The target is a universal stress protein from Eubacteriales, possibly a single domain of it.

Target sequence: MNVKKILVPVDGSETSKNAAAQAVQLARKCGSEITFLIVVELKSDIAFTHTSGTIIKDEYYSVVSTMIDLKTKRDTKTLDELVESLDCSDLKTEKTLLVGDASHQIVETAEQGKFDMIIMGHRGMNPIKRFFLGSVAKKVIEDAPCSVLVIK

Starting minibinder: KYRLHITLRLTEIITPGEPTEYRPRITFDLYEEDNDDPSDPIEEFTYDGSYTDKPAEEIADKMKDAYEELWEKVEAKLAELQ

Here is the predicted structure of the unmutated complex.
Amino acid sequence: MNVKKILVPVDGSETSKNAAAQAVQLARKCGSEITFLIVVELKSDIAFTHTSGTIIKDEYYSVVSTMIDLKTKRDTKTLDELVESLDCSDLKTEKTLLVGDASHQIVETAEQGKFDMIIMGHRGMNPIKRFFLGSVAKKVIEDAPCSVLVIK
Amino acid sequence: KYRLHITLRLTEIITPGEPTEYRPRITFDLYEEDNDDPSDPIEEFTYDGSYTDKPAEEIADKMKDAYEELWEKVEAKLAELQ
Repeated sequence: MNVKKILVPVDGSETSKNAAAQAVQLARKCGSEITFLIVVELKSDIAFTHTSGTIIKDEYYSVVSTMIDLKTKRDTKTLDELVESLDCSDLKTEKTLLVGDASHQIVETAEQGKFDMIIMGHRGMNPIKRFFLGSVAKKVIEDAPCSVLVIK
Repeated sequence: KYRLHITLRLTEIITPGEPTEYRPRITFDLYEEDNDDPSDPIEEFTYDGSYTDKPAEEIADKMKDAYEELWEKVEAKLAELQ
């Protein structure tokens, strides 16, 4: 198995941190590149009429502007701290923040970037069913264009 | 009567021995409200940045400015469509 590119979705959960740690160990053995991905779930479509577009723009503009601030201050810092804890300075890495639906963005990123493997936690931050596969992981397994390694 | 699809991405690329790169991207795709075909926008407006050795706050400011500029372009396009 030739694993050159690994995608690692993270959401701050312990299982996603464990998945990231295992991905680093695998990447070191295989010489792989790693992309750490955070998806911020925010509605990315706006419907508006010509005359009401200003009102919708003002509300959504404030939300998007705040998200840009959060990306540079909170999520970048969170990703930096995780990556530093993993000691992956010898690896080529990417840290990517996206806005959208988590499972869709993970699958699309894996497809567009031609990733060889996705390594992810089996549960997210909202584990409604402790003994069942999380909804994001289930959808990613179903739709992914590559191998998926789910870390418990 | 219209729908705007917004894509926002910020990528930080770390290559050992190389300066850190940042690749911010914002895309506005303007559609007629009921058009669900993603390959058929009325128009697409894109900001693509590529920066090396810049503070993250400067990148955030550039993205905010680009977002405002993209909205201005959408409004100009809507005025044309009337």

All structures and effects described here are predictions from a structural model, and none has been verified by measurement.

## Variant 1: I14H

Judged against the starting design, I14H improved predicted binding. Position 14 lies in the binder's first strand, where its backbone hydrogen-bonded to target T93. Isoleucine had rested against target K95, whereas histidine leaned on S89 and hydrogen-bonded to its backbone. A polar ring probably suited this loop because it could satisfy an exposed backbone group. Binder E12 also gained a salt bridge to target K71. This became the best design so far.

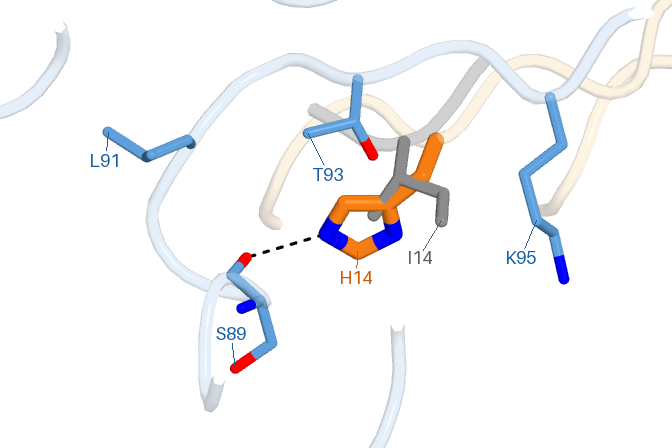
I14H beside target S89, L91, T93 and K95, with the old side chain in gray, the new one in orange and target residues in blue. These views use one predicted model apiece and draw its polar contacts as dashes; some don't hold up in repeat predictions, and the text doesn't count them.

## Variant 2: L10Q+E12Y+I13A+K64R

In the modelled complex, L10Q+E12Y+I13A+K64R bound far less favorably than the best design so far. In the binder's first strand, tyrosine at 12 gave up glutamate's salt bridges to target K71 and K95, and alanine at 13 only grazed target E94. Q10 kept its backbone bond, and the helix residue R64 still touched target Y61. The lost charge pairs are a plausible cause, though no mutation was isolated.

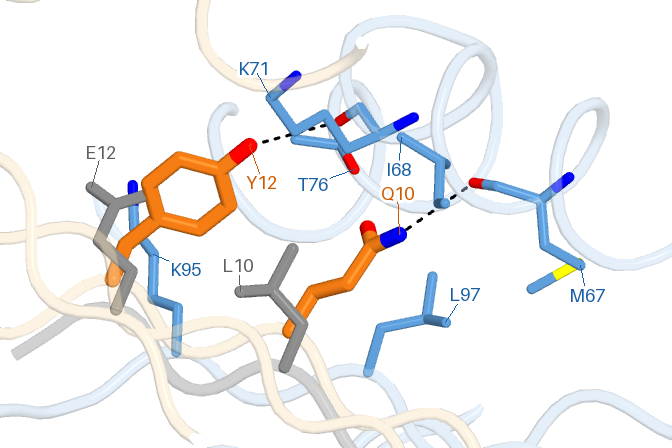
E12Y and L10Q near target K71, T76, K95 and L97.

## Variant 3: P16Y+A60W

With P16Y+A60W, the binder was predicted to grip the target much more loosely. Proline, in the loop after the first strand, had nestled against target D90, L91 and K92, while tyrosine merely brushed S89. On the binder's helix, tryptophan met target T72 where alanine had met I68. Binder I6 and L8 also lost hydrophobic contacts, suggesting that the added bulk disturbed the fit.

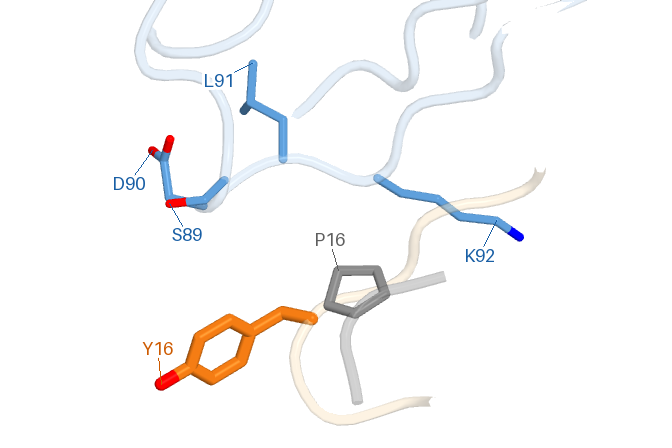
P16Y beside target S89, D90, L91 and K92.

## Variant 4: H5N+L10A+E12Y+E75R

Against the best design so far, H5N+L10A+E12Y+E75R greatly diminished predicted binding. In the first strand, asparagine lost histidine's hydrogen bond to target D45, and Y12 again lacked the salt bridges. A10 kept its backbone bond, and helix position 75 remained marginal. The binder shifted, separating its Y2 from target F48, so the damage may have spread along the strand.

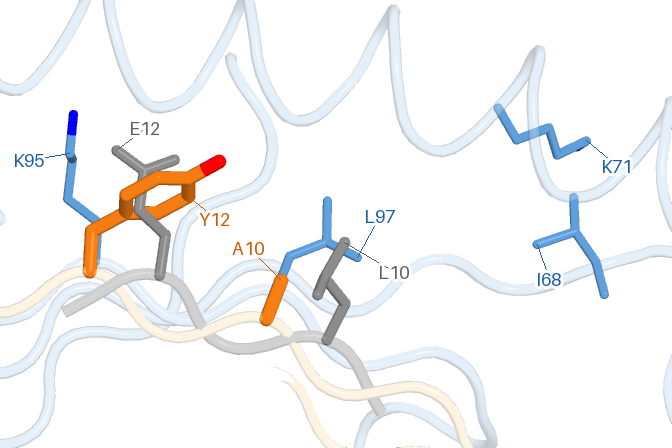
E12Y and L10A near target I68, K71, K95 and L97.

## Variant 5: L4S+E12D+V74T+L78K

The L4S+E12D+V74T+L78K variant bound far less favorably in the model. Binder position 4 lost its backbone bond to target I46. The shorter D12 still paired with target K71, but not K95, and sat near the similarly charged D80. On the helix, T74 made no lasting contact, and lysine abandoned leucine's contacts with target F48 and H50. Both strand and helix seemed to loosen around F48.

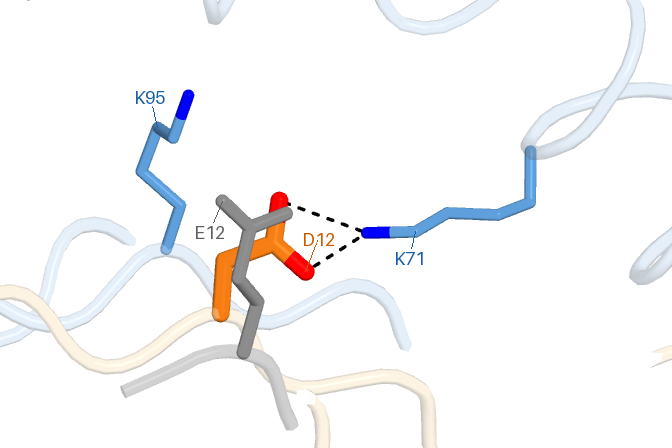
E12D with target K71 and K95.

## Variant 6: P16L+A56K+A60Q+L78P

Once P16L+A56K+A60Q+L78P was introduced, the predicted grip was much weaker. The model could not place the binder reliably, leaving no new contacts to interpret. The mutations removed the loop proline that fitted target D90 to K92, enlarged two helix alanines near target I68 and put a proline into the helix, where it could have disrupted backbone hydrogen bonding.

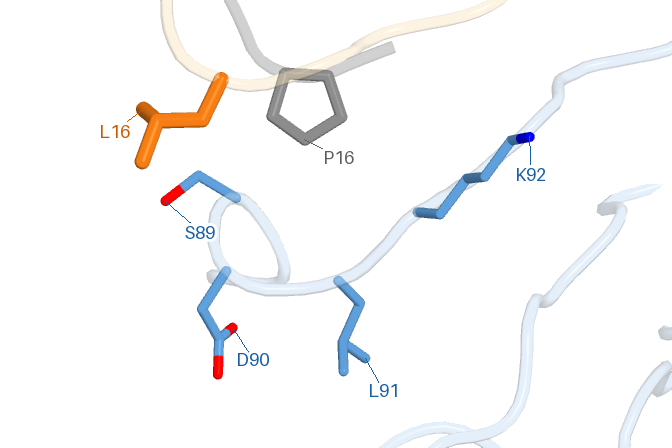
P16L near target S89, D90, L91 and K92.

## Variant 7: L10I+H14S

L10I+H14S diminished predicted binding relative to the best design so far. Both strand positions kept their backbone bonds, to target L97 and T93 respectively. Serine, however, lost histidine's contacts with target S89, probably because it was too short, and the salt bridge from binder E12 to target K71 disappeared. An effect of L10I could not be excluded.

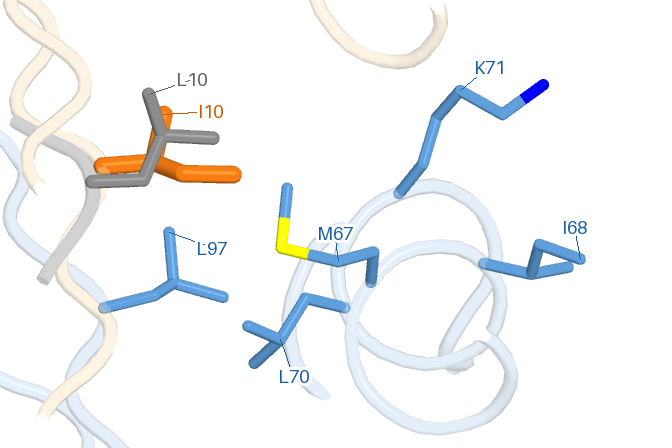
L10I among target M67, I68, L70, K71 and L97.

## Variant 8: H5D+H14G+A60K+Q82N

In the model, H5D+H14G+A60K+Q82N bound far less favorably, and no dependable binding arrangement emerged. Chemistry offers possible reasons: aspartate at binder position 5 put a negative charge where target D45 had been the partner, and glycine at 14 had no side chain to offer target S89. The roles of the helix lysine and terminal asparagine were unclear.

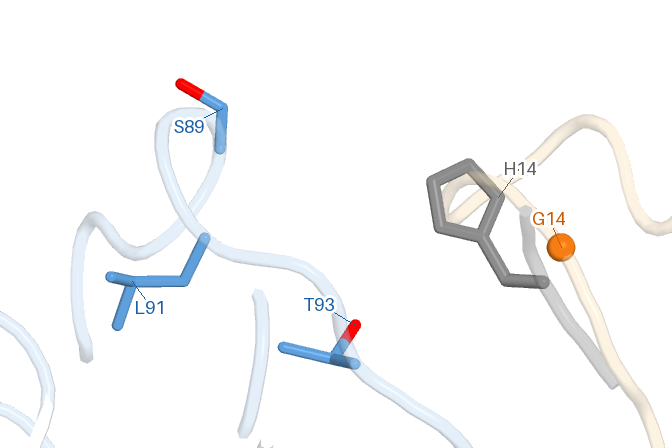
H14G near target S89, L91 and T93.

## Variant 9: H5D+H14I+N35S+E75D

With H5D+H14I+N35S+E75D, the binder was expected to hold the target much more loosely. D5 made no lasting contact, consistent with repulsion from target D45, and nearby binder Y2 and R3 lost their bonds to target F48 and D45. Restoring isoleucine at 14 traded target S89 for K95 again. Loop position 35 and helix position 75 had little contact before or after.

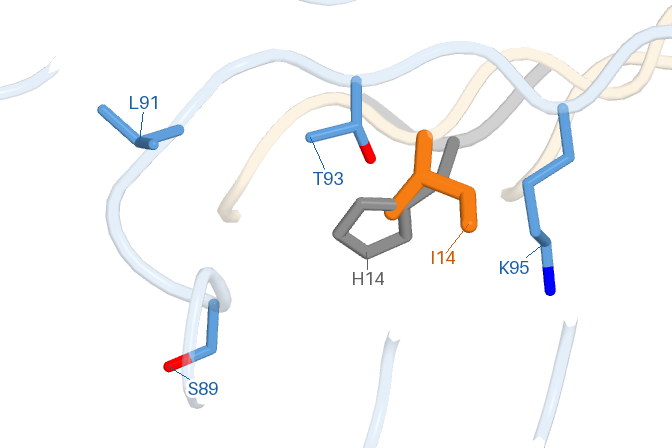
H14I with target S89, L91, T93 and K95.

## Variant 10: H5Q+E12P

Compared with the best design so far, H5Q+E12P sharply reduced predicted binding, and the model found no convincing placement. Binder E12 had bonded to target K95 through both backbone and side chain. Proline has neither an amide hydrogen nor a charge, so it likely disrupted the strand pairing. Glutamine at 5 may also have been a poorer partner for target D45.

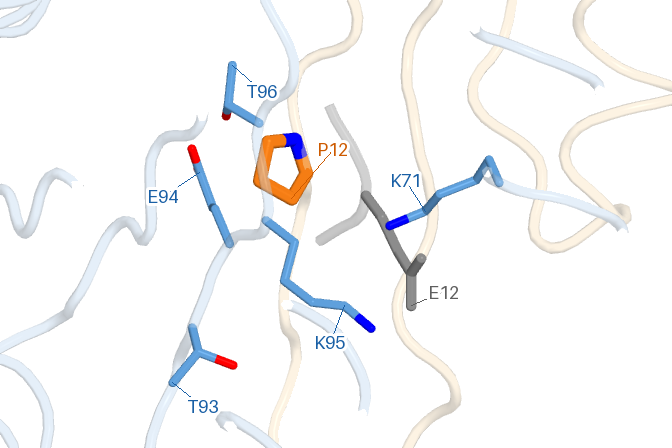
E12P, laid onto the earlier design's pose, near target K71, T93, E94, K95 and T96.

## Variant 11: H5R+L8H

The H5R+L8H variant bound more favorably in the model than the best design so far. In the first strand, arginine replaced histidine's hydrogen bond to target D45 with a salt bridge, a natural match for an acidic residue. H8 lost leucine's contact with target V64 but stayed against V99 and kept its backbone bond there. The gain came despite losing the bridge from binder E12 to target K71. Either mutation could have contributed, and both were carried forward.

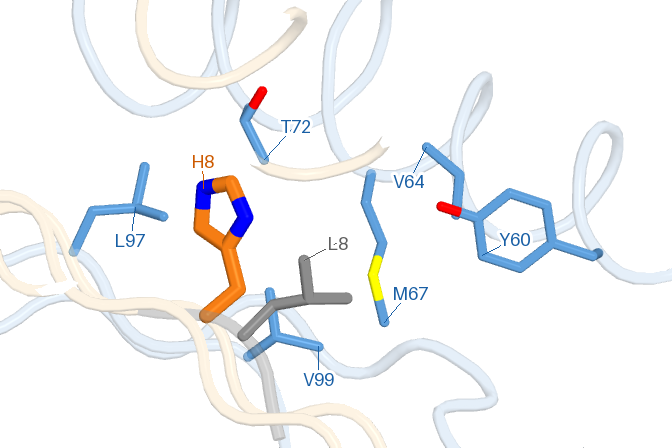
L8H among target Y60, V64, M67, T72, L97 and V99.

## Variant 12: I6V+L10V+F28R+Y67F

After I6V+L10V+F28R+Y67F, the predicted grip was looser. The valines preserved the first strand's backbone bonds, but V6 no longer reached target Y60 or M67. Arginine in the second strand only skimmed Y60, which phenylalanine had pressed against. On the helix, F67 moved from target V64 and I68 to Y60 and Y61. Thinner hydrophobic contact may explain the decline, along with the loss of binder R5's salt bridge.

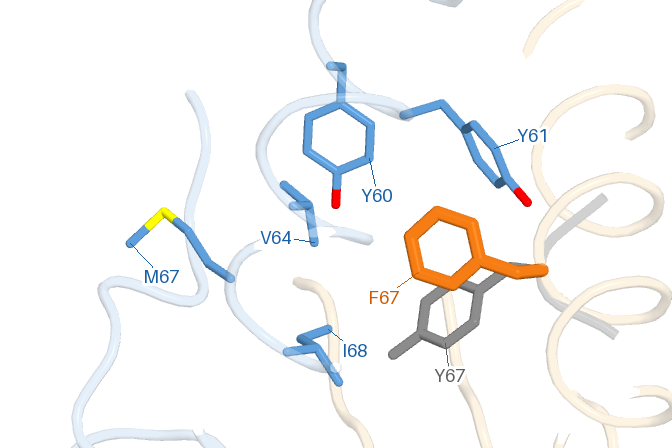
Y67F near target Y60, Y61, V64, M67 and I68.

## Variant 13: I13V

I13V left predicted binding essentially unchanged. Both branched side chains lay against target E94, suggesting that isoleucine's extra carbon added little at this strand position. Binder R23 gained a salt bridge to E94 without a clear overall benefit, and the mutation was not kept.

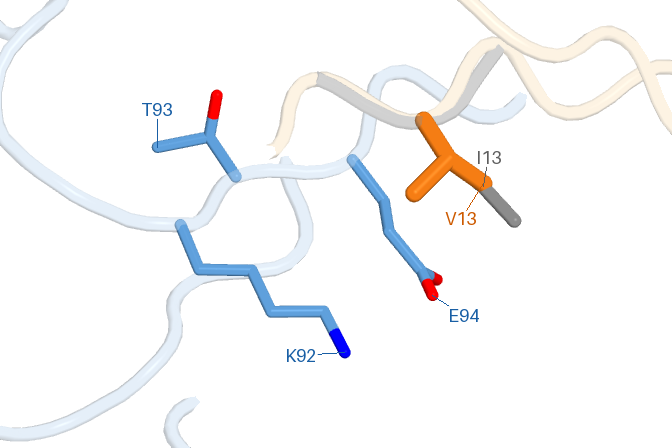
I13V beside target K92, T93 and E94.

## Variant 14: I13T+A56L+A60L+L78S

In the modelled complex, I13T+A56L+A60L+L78S bound more favorably than the best design so far. Threonine kept a branched shape against target E94 and added a hydrogen bond, which neither isoleucine nor valine could offer. On the helix, L60 reached target K73, while L56 only brushed T76 and D80. S78 stayed against target F48 and hydrogen-bonded to H50. Binder L4 also settled against target I46 and Y61. The new polar contacts plausibly helped, but the credit could not be divided, and all four mutations were retained.

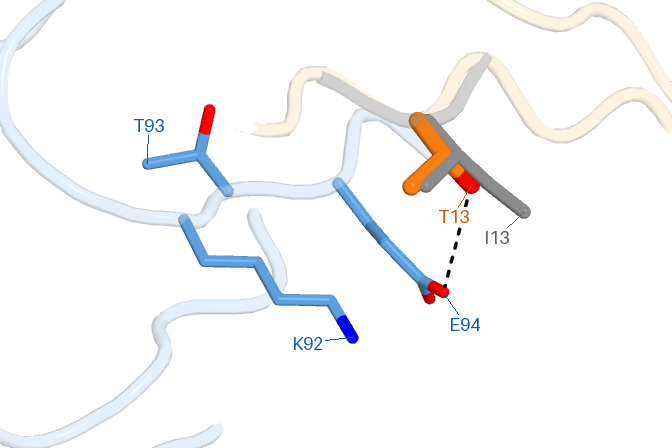
I13T beside target K92, T93 and E94.

## Variant 15: H14N+K64I+W71R+S78L

With H14N+K64I+W71R+S78L, the binder was predicted to grip much more loosely. Asparagine, though polar, did not reproduce histidine's bond to target S89. On the helix, tryptophan had spanned target F48, I55 and Y61, whereas arginine touched only Y60, and L78 lost the hydrogen bond to target H50. I64 removed a positive charge near target K73 and met I68, but any benefit was apparently outweighed.

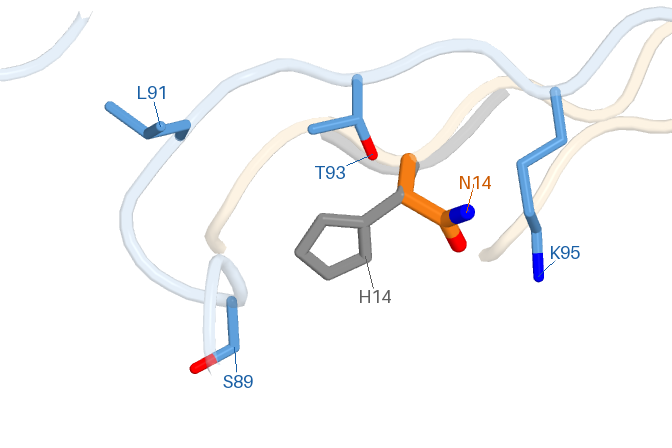
H14N with target S89, L91, T93 and K95.

## Variant 16: H8L+T15V

Judged against the best design so far, H8L+T15V greatly diminished predicted binding. By this stage, binder H8 touched target I68 and V99 and hydrogen-bonded to T72. Leucine kept the hydrophobic contacts but could not make that bond. V15, in the loop, lay closer against target K92, while binder L4 lost its side-chain contacts. The result suggested value in a polar ring at 8, although T15V may share the blame.

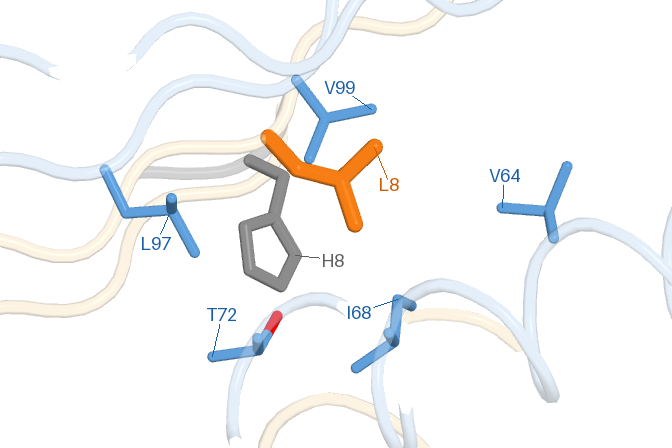
H8L among target V64, I68, T72, L97 and V99.

## Variant 17: R3I+L4M+L56D+V74P

The R3I+L4M+L56D+V74P variant bound far less favorably in the model. In the first strand, I3 gained contact with target D45 and A47, but M4 lost leucine's fit against I46 and Y61. On the helix, D56 had no lasting partner, and P74 gave up valine's contact with target F48. Proline may also have distorted the helix, since binder L60 and Y67 lost contacts too.

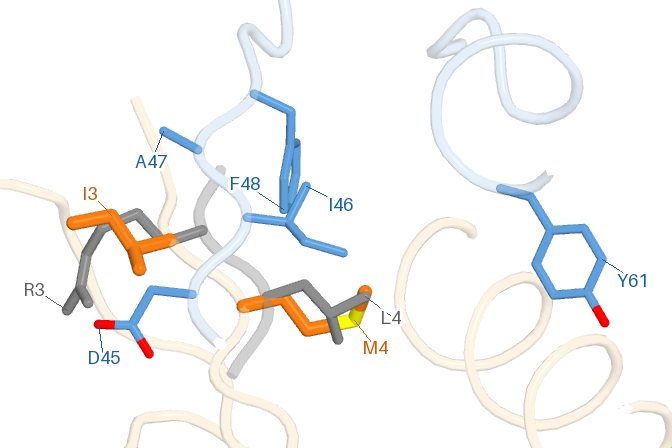
L4M and R3I near target D45, I46, A47, F48 and Y61.

## Variant 18: Q82N

With Q82N, the predicted grip was about as tight as that of the best design so far. Shortening the binder's last residue weakened its contact with target H50, while binder A79 gained one there. The terminus seemed tolerant of this small change, which was not kept.

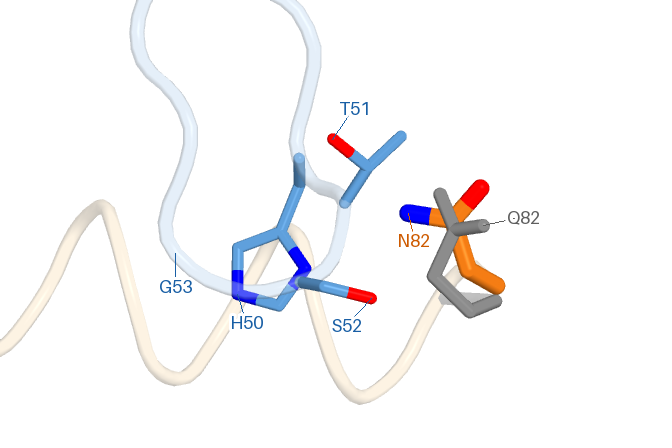
Q82N near target H50, T51, S52 and G53.

## What the predictions favor

The best design overall was variant 14, carrying H5R+L8H+I13T+I14H+A56L+A60L+L78S. It had a confidently modelled interface and was predicted to bind far better than the starting design.

Final sequence: KYRLRITHRLTETHTPGEPTEYRPRITFDLYEEDNDDPSDPIEEFTYDGSYTDKPLEEILDKMKDAYEELWEKVEAKSAELQ

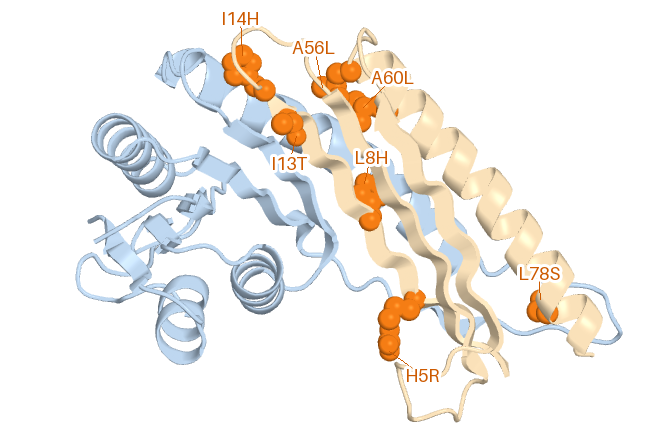
The final complex, with the target in pale blue, the binder in pale orange and side chains that differ from the start as orange spheres.

The predictions favor a long binder strand whose backbone pairs with two target segments: positions 2, 4 and 6 with F48, I46 and S44, and positions 8, 10, 12 and 14 with V99, L97, K95 and T93. Along it, they favor a positive charge at 5 for target D45, glutamate at 12 for K95 and a small branched residue at 13, with threonine able to bond to E94. Histidines at 8 and 14 reach target T72 and the S89 backbone, and proline at 16 fits the loop from D90 to K92. Only the benefit of H14 was shown in isolation.

Hydrophobic and aromatic binder residues, notably Y2, L4, F28, Y67, W71 and V74, cover the target surface formed by I46, F48, I55, Y61 and I68. Nearby, a small hydroxyl-bearing residue at 78 suits target H50. The predictions argue against proline in the pairing strand or helix, a negative charge facing target D45, replacing H14 or P16, and swapping the large hydrophobic residues for polar or charged ones, though these warnings rest on combined mutations.